# Designing a minibinder against the sulfurtransferase GlpE

How does a small helical protein cover a surface that is oily in one place and charged in the next? This site on GlpE, a thiosulfate sulfurtransferase from Cyanobacteriota, sets leucines, methionine and tryptophan beside arginines and a histidine. A binder has to shield the nonpolar side chains from water without leaving the polar ones short of partners.

The target sequence is: MASISSTQSNVIDLSPAEWVQSSKPLRLLDVRSRFEYTLFHAPNAINLSLPRILMAPVPLLRNWALPKWFWDLSKDEPIAIICLTAHRSPIAAQILANVGFTQVFNVTGGMMAWRKAGLPVCKGHSA

The starting design, a three-helix minibinder of 68 residues, is: DDESENDELRDEFARELRRARESGGEEAEAVFESLESRLEFYARQVSNPRAREAAKAMLRALREVRAQ

Predicted complex (target, then binder):
Amino acid sequence: MASISSTQSNVIDLSPAEWVQSSKPLRLLDVRSRFEYTLFHAPNAINLSLPRILMAPVPLLRNWALPKWFWDLSKDEPIAIICLTAHRSPIAAQILANVGFTQVFNVTGGMMAWRKAGLPVCKGHSA
Amino acid sequence: DDESENDELRDEFARELRRARESGGEEAEAVFESLESRLEFYARQVSNPRAREAAKAMLRALREVRAQ
């Protein structure tokens, strides 16, 4: 790890409308609790809670905190982070940037803005 | 509201920390020190005030679990 702990690396705000207009499919991570996710979530969003993401940089907890497919992603994979009102997602986005992801986006306004924009929602345990 | 969301986040994080301690055994304290330093940084340096309060809620949870 280059001790170049950049202070504020590469977290870019992205509205739900901008997400829809993206020319690349962004992977969407919902960092709310599992309970909140099950009540409603964006289609194809994967639930990885903020507490689990916070634990991810700790080597002993890495594989327990997050699933293997996450660690298999290219660090250049574009990832958007969403929570309920964009209260939790900026922290999660910063953590992912700090562990090396180079294209991290925070979805402004969270699932509340998502629903207000009229975008589709799903229910249940799966994306 | 934010206060309710922060309380829920604190409780959720405390549960995850206790589970991690059960899994990590003897190394849990060093892990928790690392997490505390990260949370202290976020609680002071993140410019978004709502994100700062979320970091403080998680920091409180970590300190409570470490005291146990």
């Amino acid at each position: 790890m280059a001790s170049i702990s950049s202070t504020q690396s590469n977290v870019i705000d992205l509205s739900p409308a901008e997400w829809v207009q993206s020319s690349k499919p962004l992977r969407l991570l919902d960092v709310r609790s599992r309970f909140e996710y099950t009540l409603f979530h964006a289609p194809n969003a994967i639930n990885l809670s903020l507490p689990r993401i916070l634990m991810a940089p700790v080597p002993l907890l890495r594989n327990w905190a997050l699933p293997k497919w996450f660690w298999d992603l290219s660090k250049d994979e574009p990832i958007a982070i969403i929570c309920l009102t964009a209260h939790r997602s900026p922290i999660a986005a910063q953590i992912l940037a700090n562990v090396g992801f180079t294209q991290v986006f925070n979805v402004t306004g969270g699932m509340m803005a998502w629903r207000k924009a009229g975008l589709p929602v799903c229910k249940g345990h799966s994306a | 509201d934010d206060e309710s969301e922060n309380d829920e986040l604190r409780d959720e994080f405390a549960r995850e920390l206790r589970r991690a301690r059960e899994s990590g055994g003897e190394e849990a304290e060093a892990v928790f020190e690392s997490l505390e330093s990260r949370l202290e940084f976020y609680a002071r340096q993140v410019s978004n005030p709502r994100a700062r309060e979320a970091a403080k809620a998680m920091l409180r949870a970590l300190r409570e679990v470490r005291a146990q």

All structures here are computed, and effects on binding are inferred from those models rather than measured. Each mutant is compared with the parent sequence, meaning the best design so far.

## 1. What do Asn6Trp and Met58Asn do?

Result: A large predicted loss, so the parent stays. Binder Asn6 hydrogen-bonds to target His87, while binder Met58 rests against target Leu50 and Leu54. The mutant cannot be placed reliably, perhaps because it puts bulk at a polar contact and an amide at an oily one.

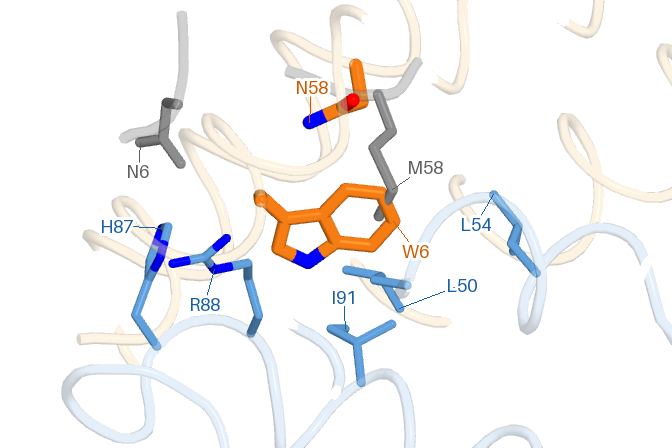
Asn6Trp and Met58Asn, overlaid on the parent's pose near target Leu50, Leu54 and His87, with old side chains gray, new ones orange and target residues blue. Each close-up shows one of several predicted models, with close polar atoms joined by dashes; the description keeps to bonds found in a majority of the models.

## 2. How do Leu35Met and Asn48Met fare?

Result: Predicted binding is essentially unchanged, and neither is kept. Binder residue 35 still touches target Leu54 but trades Val58 for Met55, and binder Met48 sits more firmly against target Pro90. Small contact losses in the first helix may offset that.

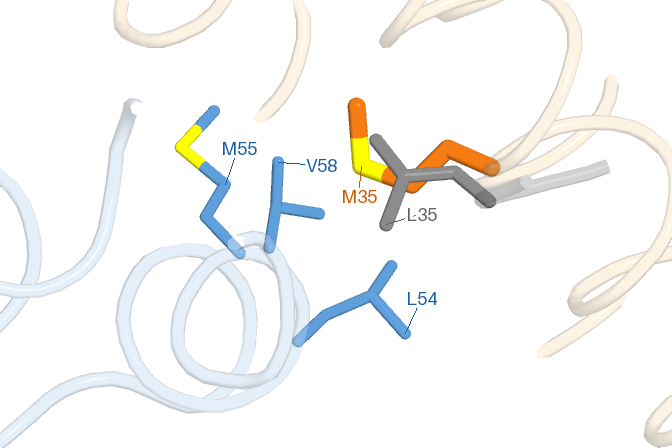
Leu35Met beside target Leu54, Met55 and Val58.

## 3. What about Val31Trp with Tyr42Arg?

Result: The modelled interaction gets weaker, and the parent stands. Binder Val31 nestles among target Val58, Leu60 and Leu61, where tryptophan may be too big. Binder Tyr42 lies against target Ile95 and hydrogen-bonds to Asn98. The mutant's placement is uncertain, so its contacts cannot be read.

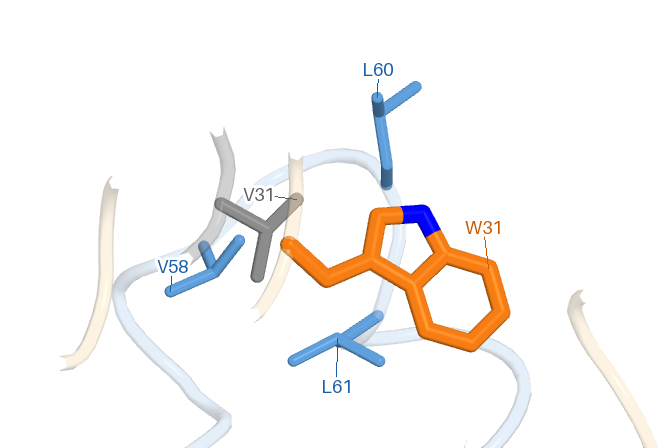
Val31Trp with target Val58, Leu60 and Leu61.

## 4. What follows from Glu16Phe and Leu17Arg?

Result: The predicted effect is negative, and both are dropped. No dependable complex emerges. Plausibly, binder Glu16's salt bridge to target Arg52 is missed, or arginine is a poor substitute for binder Leu17 against nonpolar target Met55.

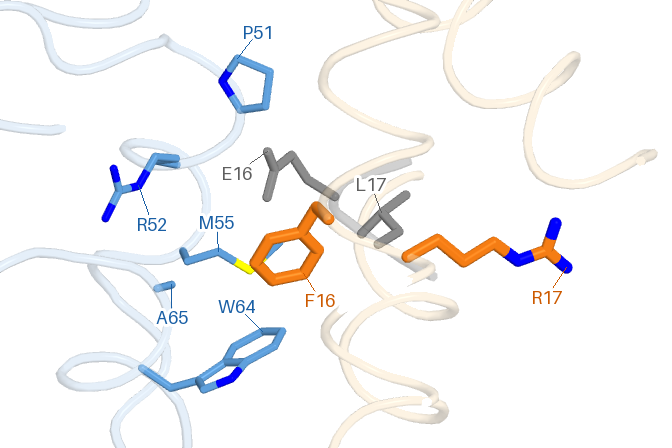
Glu16Phe and Leu17Arg near target Pro51, Arg52 and Met55.

## 5. How does the design respond to Glu12His and Ala51Leu?

Result: Predicted binding is sharply reduced, so the parent remains. Binder Glu12 lies against target Ser33 and Pro51, and binder Ala51 against target Ile91. Leucine might crowd a spot that a methyl group already reaches, but the mutant has no trustworthy placement to check.

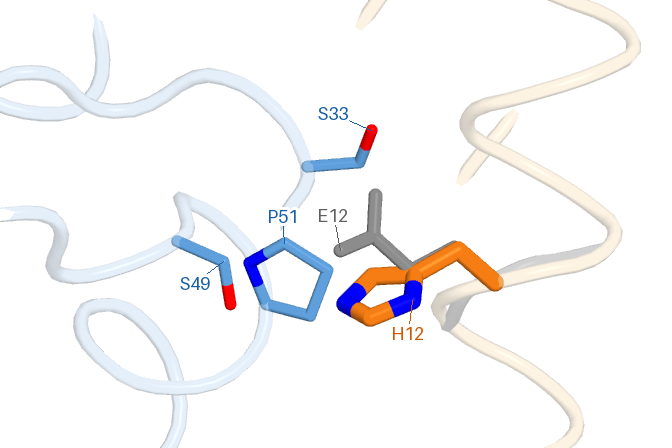
Glu12His, overlaid on the parent's pose, by target Ser33, Ser49 and Pro51.

## 6. What happens with Glu12Lys and Glu27Pro?

Result: The pair is predicted to be very damaging and is discarded. The binding geometry is unresolved. Lysine reverses the binder's charge near the target's arginine-bearing surface, while proline could disturb the second helix, where binder Glu27 meets target Leu60.

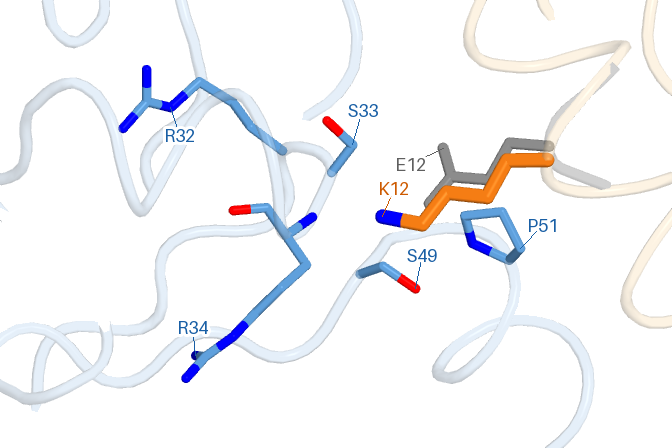
Glu12Lys, overlaid on the parent's pose, near target Arg32, Ser33, Arg34 and Pro51.

## 7. Where do Glu5Lys and Leu39Phe lead?

Result: To a large predicted loss, leaving the parent in place. Binder Glu5 hydrogen-bonds to target His87 and pairs with Arg88, which would be expected to repel lysine. Phenylalanine also enlarges binder residue 39 against target Leu54. With no credible complex, neither explanation can be confirmed.

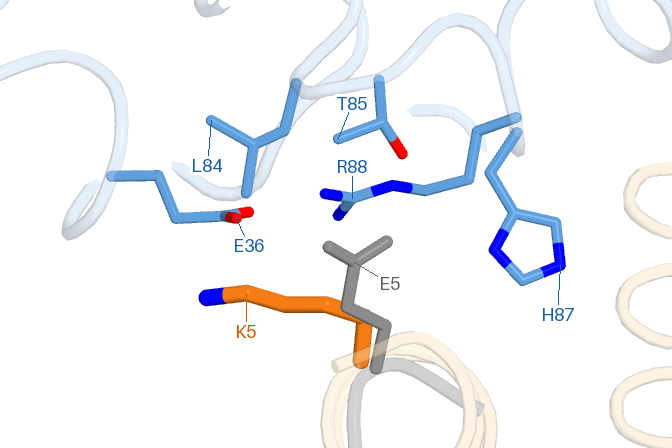
Glu5Lys among target Thr85, His87 and Arg88.

## 8. What comes of Val31Ile and Arg50Asn?

Result: The modelled interaction gets much weaker, and neither is retained. Binder Arg50 hydrogen-bonds to target Thr85, including its backbone, and leans on His87. Asparagine is probably too short for this, and isoleucine again adds bulk at binder position 31. The mutant's position on the target is unclear.

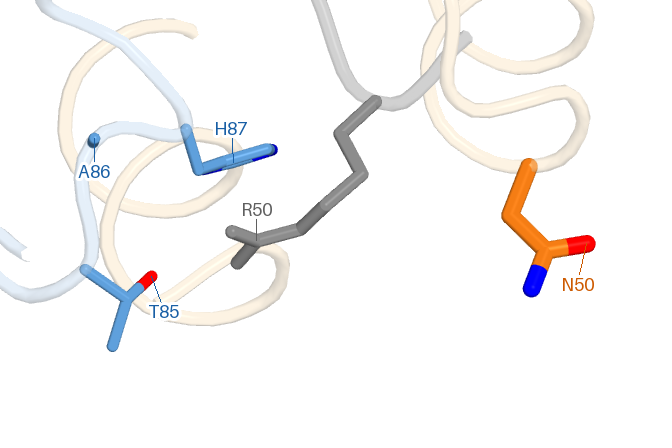
Arg50Asn, overlaid on the parent's pose, near target Thr85, Ala86 and His87.

## 9. What is the effect of Phe13Asp and Ala20Arg?

Result: The predicted effect is strongly negative, so the parent holds. Binder Phe13 covers target Pro51, Leu54 and Met55, and binder Ala20 faces target Leu61 and Trp64. Burying charges on this oily surface is likely costly, which may be why no convincing complex forms in the model.

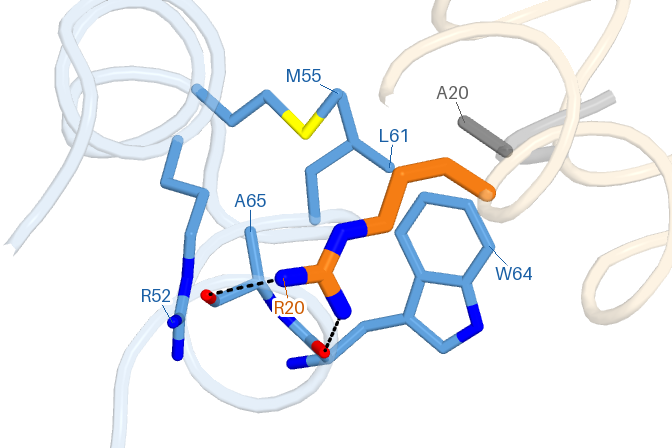
Ala20Arg near target Met55, Leu61 and Trp64.

## 10. How do Leu17Met and Ala51Val compare with the parent?

Result: Predicted binding falls steeply, and both are set aside. Binder residues 17 and 51 touch target Met55 and Ile91, respectively. The parent's contacts do not explain so large a drop, and the mutant's are unreliable, though both enlargements of Ala51 have now accompanied large losses.

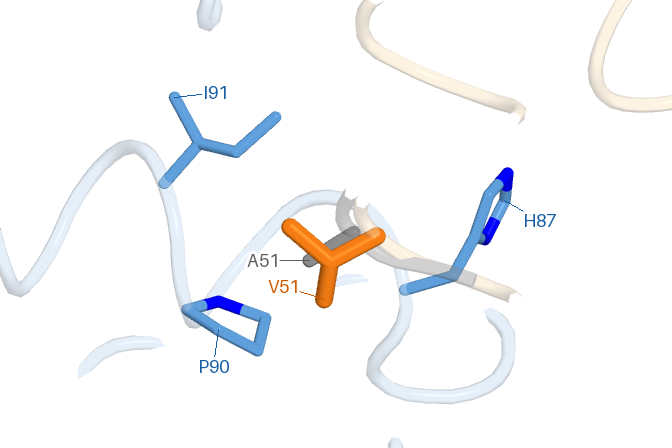
Ala51Val beside target His87, Pro90 and Ile91.

## 11. What do Ala20Ile and Asn48Arg change?

Result: A large predicted gain, and this mutant becomes the parent sequence. Binder Ile20 keeps alanine's contacts with target Leu61 and Trp64 and also reaches Met55, which binder Leu17 lets go. In a binder loop, Arg48 lies against target Pro90 and forms a salt bridge with Asp13. Fuller nonpolar packing and the new charge pair could both contribute.

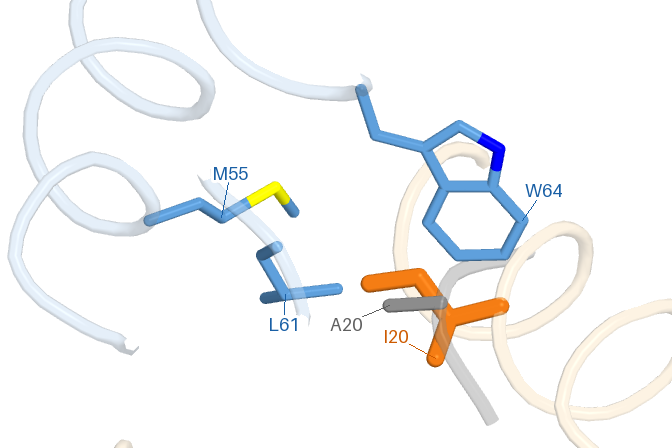
Ala20Ile with target Met55, Leu61 and Trp64.

## 12. What if Glu5Ala is paired with Arg48Glu?

Result: Predicted binding is reduced, so the parent is kept. Binder Ala5 only grazes the target, giving up hydrogen bonds to Thr85 and His87 and the salt bridge to Arg88. Binder Glu48 loses target Asp13 and Pro90 and settles against His87. Either broken charge pair could account for the decline.

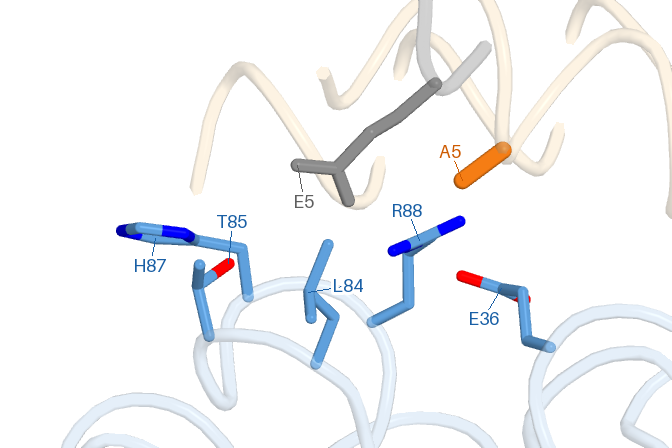
Glu5Ala near target Thr85, His87 and Arg88.

## 13. How do Glu16Asp and Val31Ala perform?

Result: Predicted binding is improved, and both enter the parent sequence. Binder Asp16 preserves the salt bridge to target Arg52 and touches Trp64 instead of Met55. Binder Ala31 releases target Val58 but keeps Leu60 and Leu61. Shorter side chains may let the helices seat more comfortably, although the contacts alone do not show why.

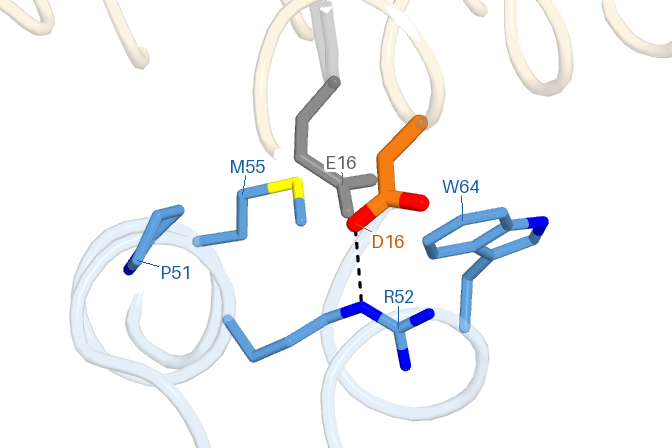
Glu16Asp beside target Arg52, Met55 and Trp64.

## 14. What do Glu12Lys and Arg50Val produce?

Result: A heavy predicted loss, and the parent is unchanged. Binder Glu12 hydrogen-bonds to target Ser49 and the Arg34 backbone, and binder Arg50 to target His87. Neither replacement holds a lasting contact, and the binder sits differently, suggesting that one or both original residues help orient it.

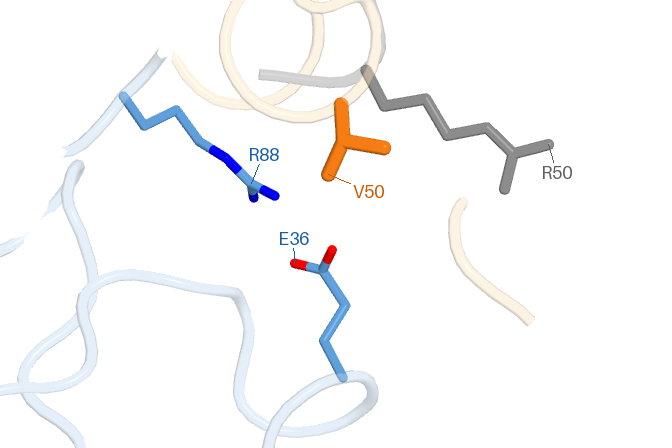
Arg50Val, with the parent binder overlaid on the new pose, near target Glu36 and Arg88.

## 15. What about Leu9Val with Leu35Met?

Result: The modelled interaction gets far weaker, so both are dropped. Binder Val9 retains target Ser33 and Pro51 but loses leucine's contacts with Arg32 and Leu50, while binder Met35 loses target Val58. Leu35Met was tolerated in mutant 2, so the shortened residue 9 is the likelier cause, though the parent has since changed.

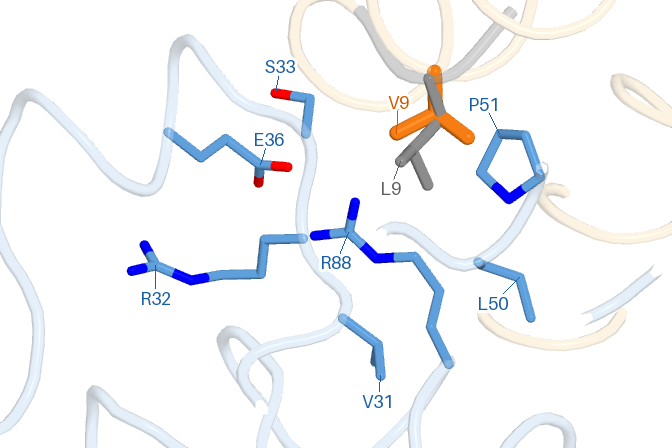
Leu9Val near target Arg32, Ser33, Leu50 and Pro51.

## 16. What happens with Gly24Phe and Gln45Arg?

Result: The pair is predicted to be advantageous and is carried forward. Binder Gly24 has no persistent partner, whereas Phe24 spreads over target Leu60, Leu61 and Trp64. Binder residue 45 makes no regular contact in either form. The added nonpolar cover is the probable explanation, though the mutations are not tested separately.

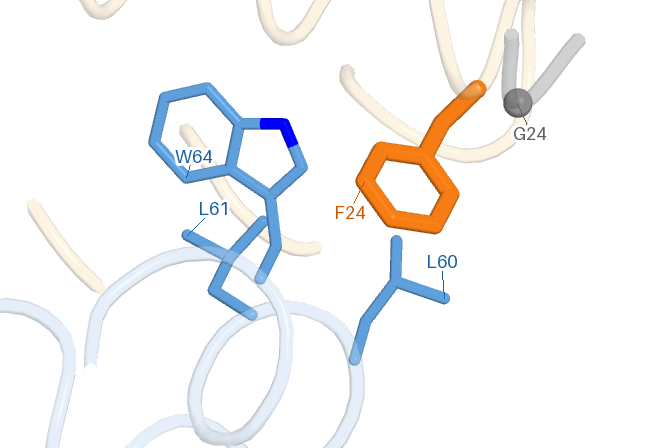
Gly24Phe with target Leu60, Leu61 and Trp64.

## 17. How do Glu5Asp and Arg38Ala turn out?

Result: The predicted effect is negative, and the parent stays. Binder Asp5 keeps the charge but loses glutamate's hold on target Leu84, Thr85, His87 and Arg88, so reach appears to matter. Binder Ala38 also gives up arginine's contact with target Pro57.

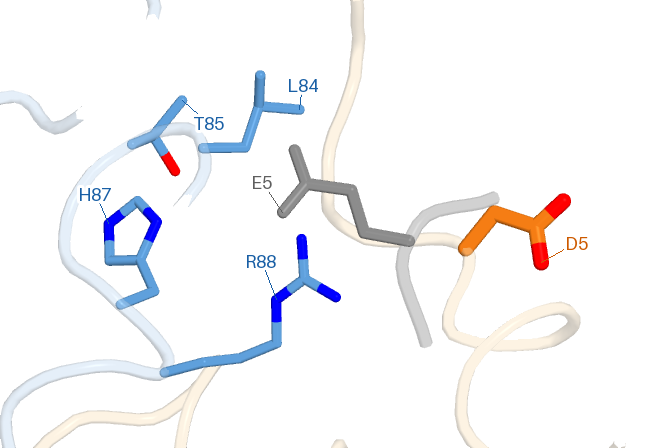
Glu5Asp near target Leu84, Thr85, His87 and Arg88.

## 18. What do Glu33Asp and Ser34Gln do?

Result: They are predicted to be tolerated, with no clear benefit, and are not adopted. Binder residue 33 stays off the interface, and binder Gln34 touches target Val58 just as serine does.

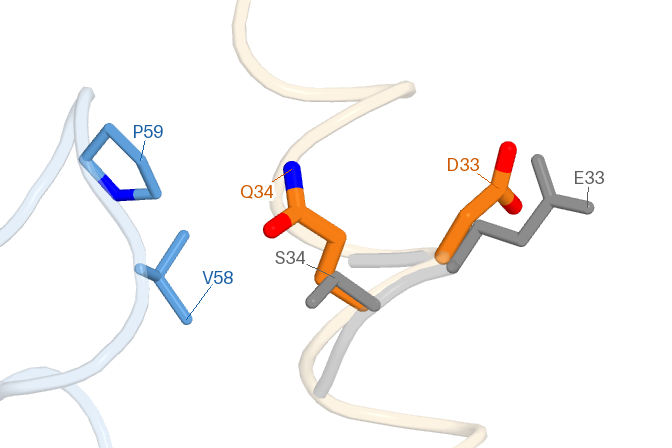
Ser34Gln and Glu33Asp near target Val58 and Pro59.

## 19. What follows from Phe24Ile and Ala31Phe?

Result: Predicted binding is greatly reduced, so the parent is retained. Binder Ile24 loses the ring's contacts with target Leu60, Leu61 and Trp64. Binder Phe31 adds target Val58 to Leu60 and Leu61, but binder Glu5 loses its salt bridge to target Arg88. A ring at position 31 apparently cannot replace one at 24.

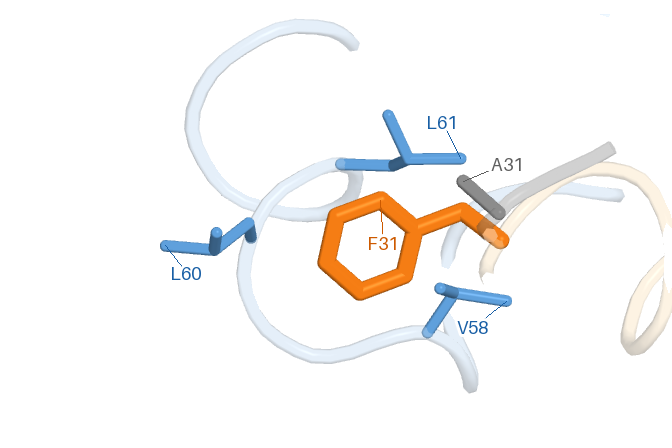
Ala31Phe among target Val58, Leu60 and Leu61.

## What this target wants from a binder

The best design is mutant 16, a large predicted gain over the start with a confidently modelled interface. It carries Glu16Asp, Ala20Ile, Gly24Phe, Val31Ala, Gln45Arg and Asn48Arg.

Its sequence is: DDESENDELRDEFARDLRRIRESFGEEAEAAFESLESRLEFYARRVSRPRAREAAKAMLRALREVRAQ

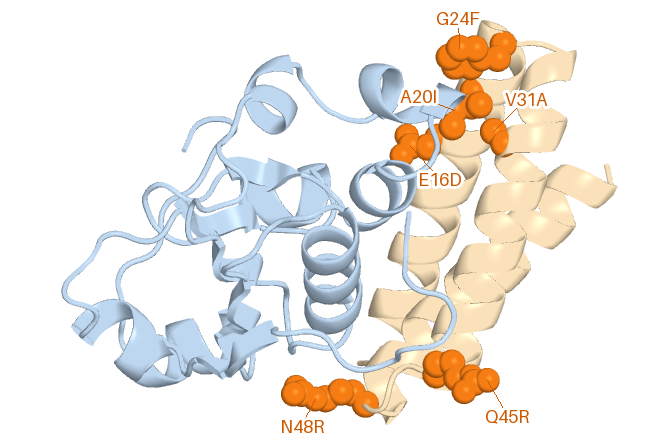
The final complex, with the target pale blue, the binder pale orange and side chains that differ from the start as orange spheres.

Because mutations come in pairs, individual preferences remain inferences. The predictions favor broad nonpolar cover of the target's stretch from Leu50 to Trp64, supplied by binder Leu9, Phe13, Ile20, Phe24, Leu35, Leu39 and Met58. They prefer a medium aliphatic side chain at 20, a ring at 24, and small alanines at 31 and 51.

Around that patch, they favor polar partners of suitable length: binder Glu5 for target His87 and Arg88, Glu12 for Ser33 and Ser49, Asp16 for Arg52, Arg48 for Asp13, and Arg50 for Thr85 and His87. The changes to avoid, by these predictions, are adding charge to the oily center, reversing the surrounding charges, shortening binder residues 5, 9 or 50, and adding bulk at 31 or 51.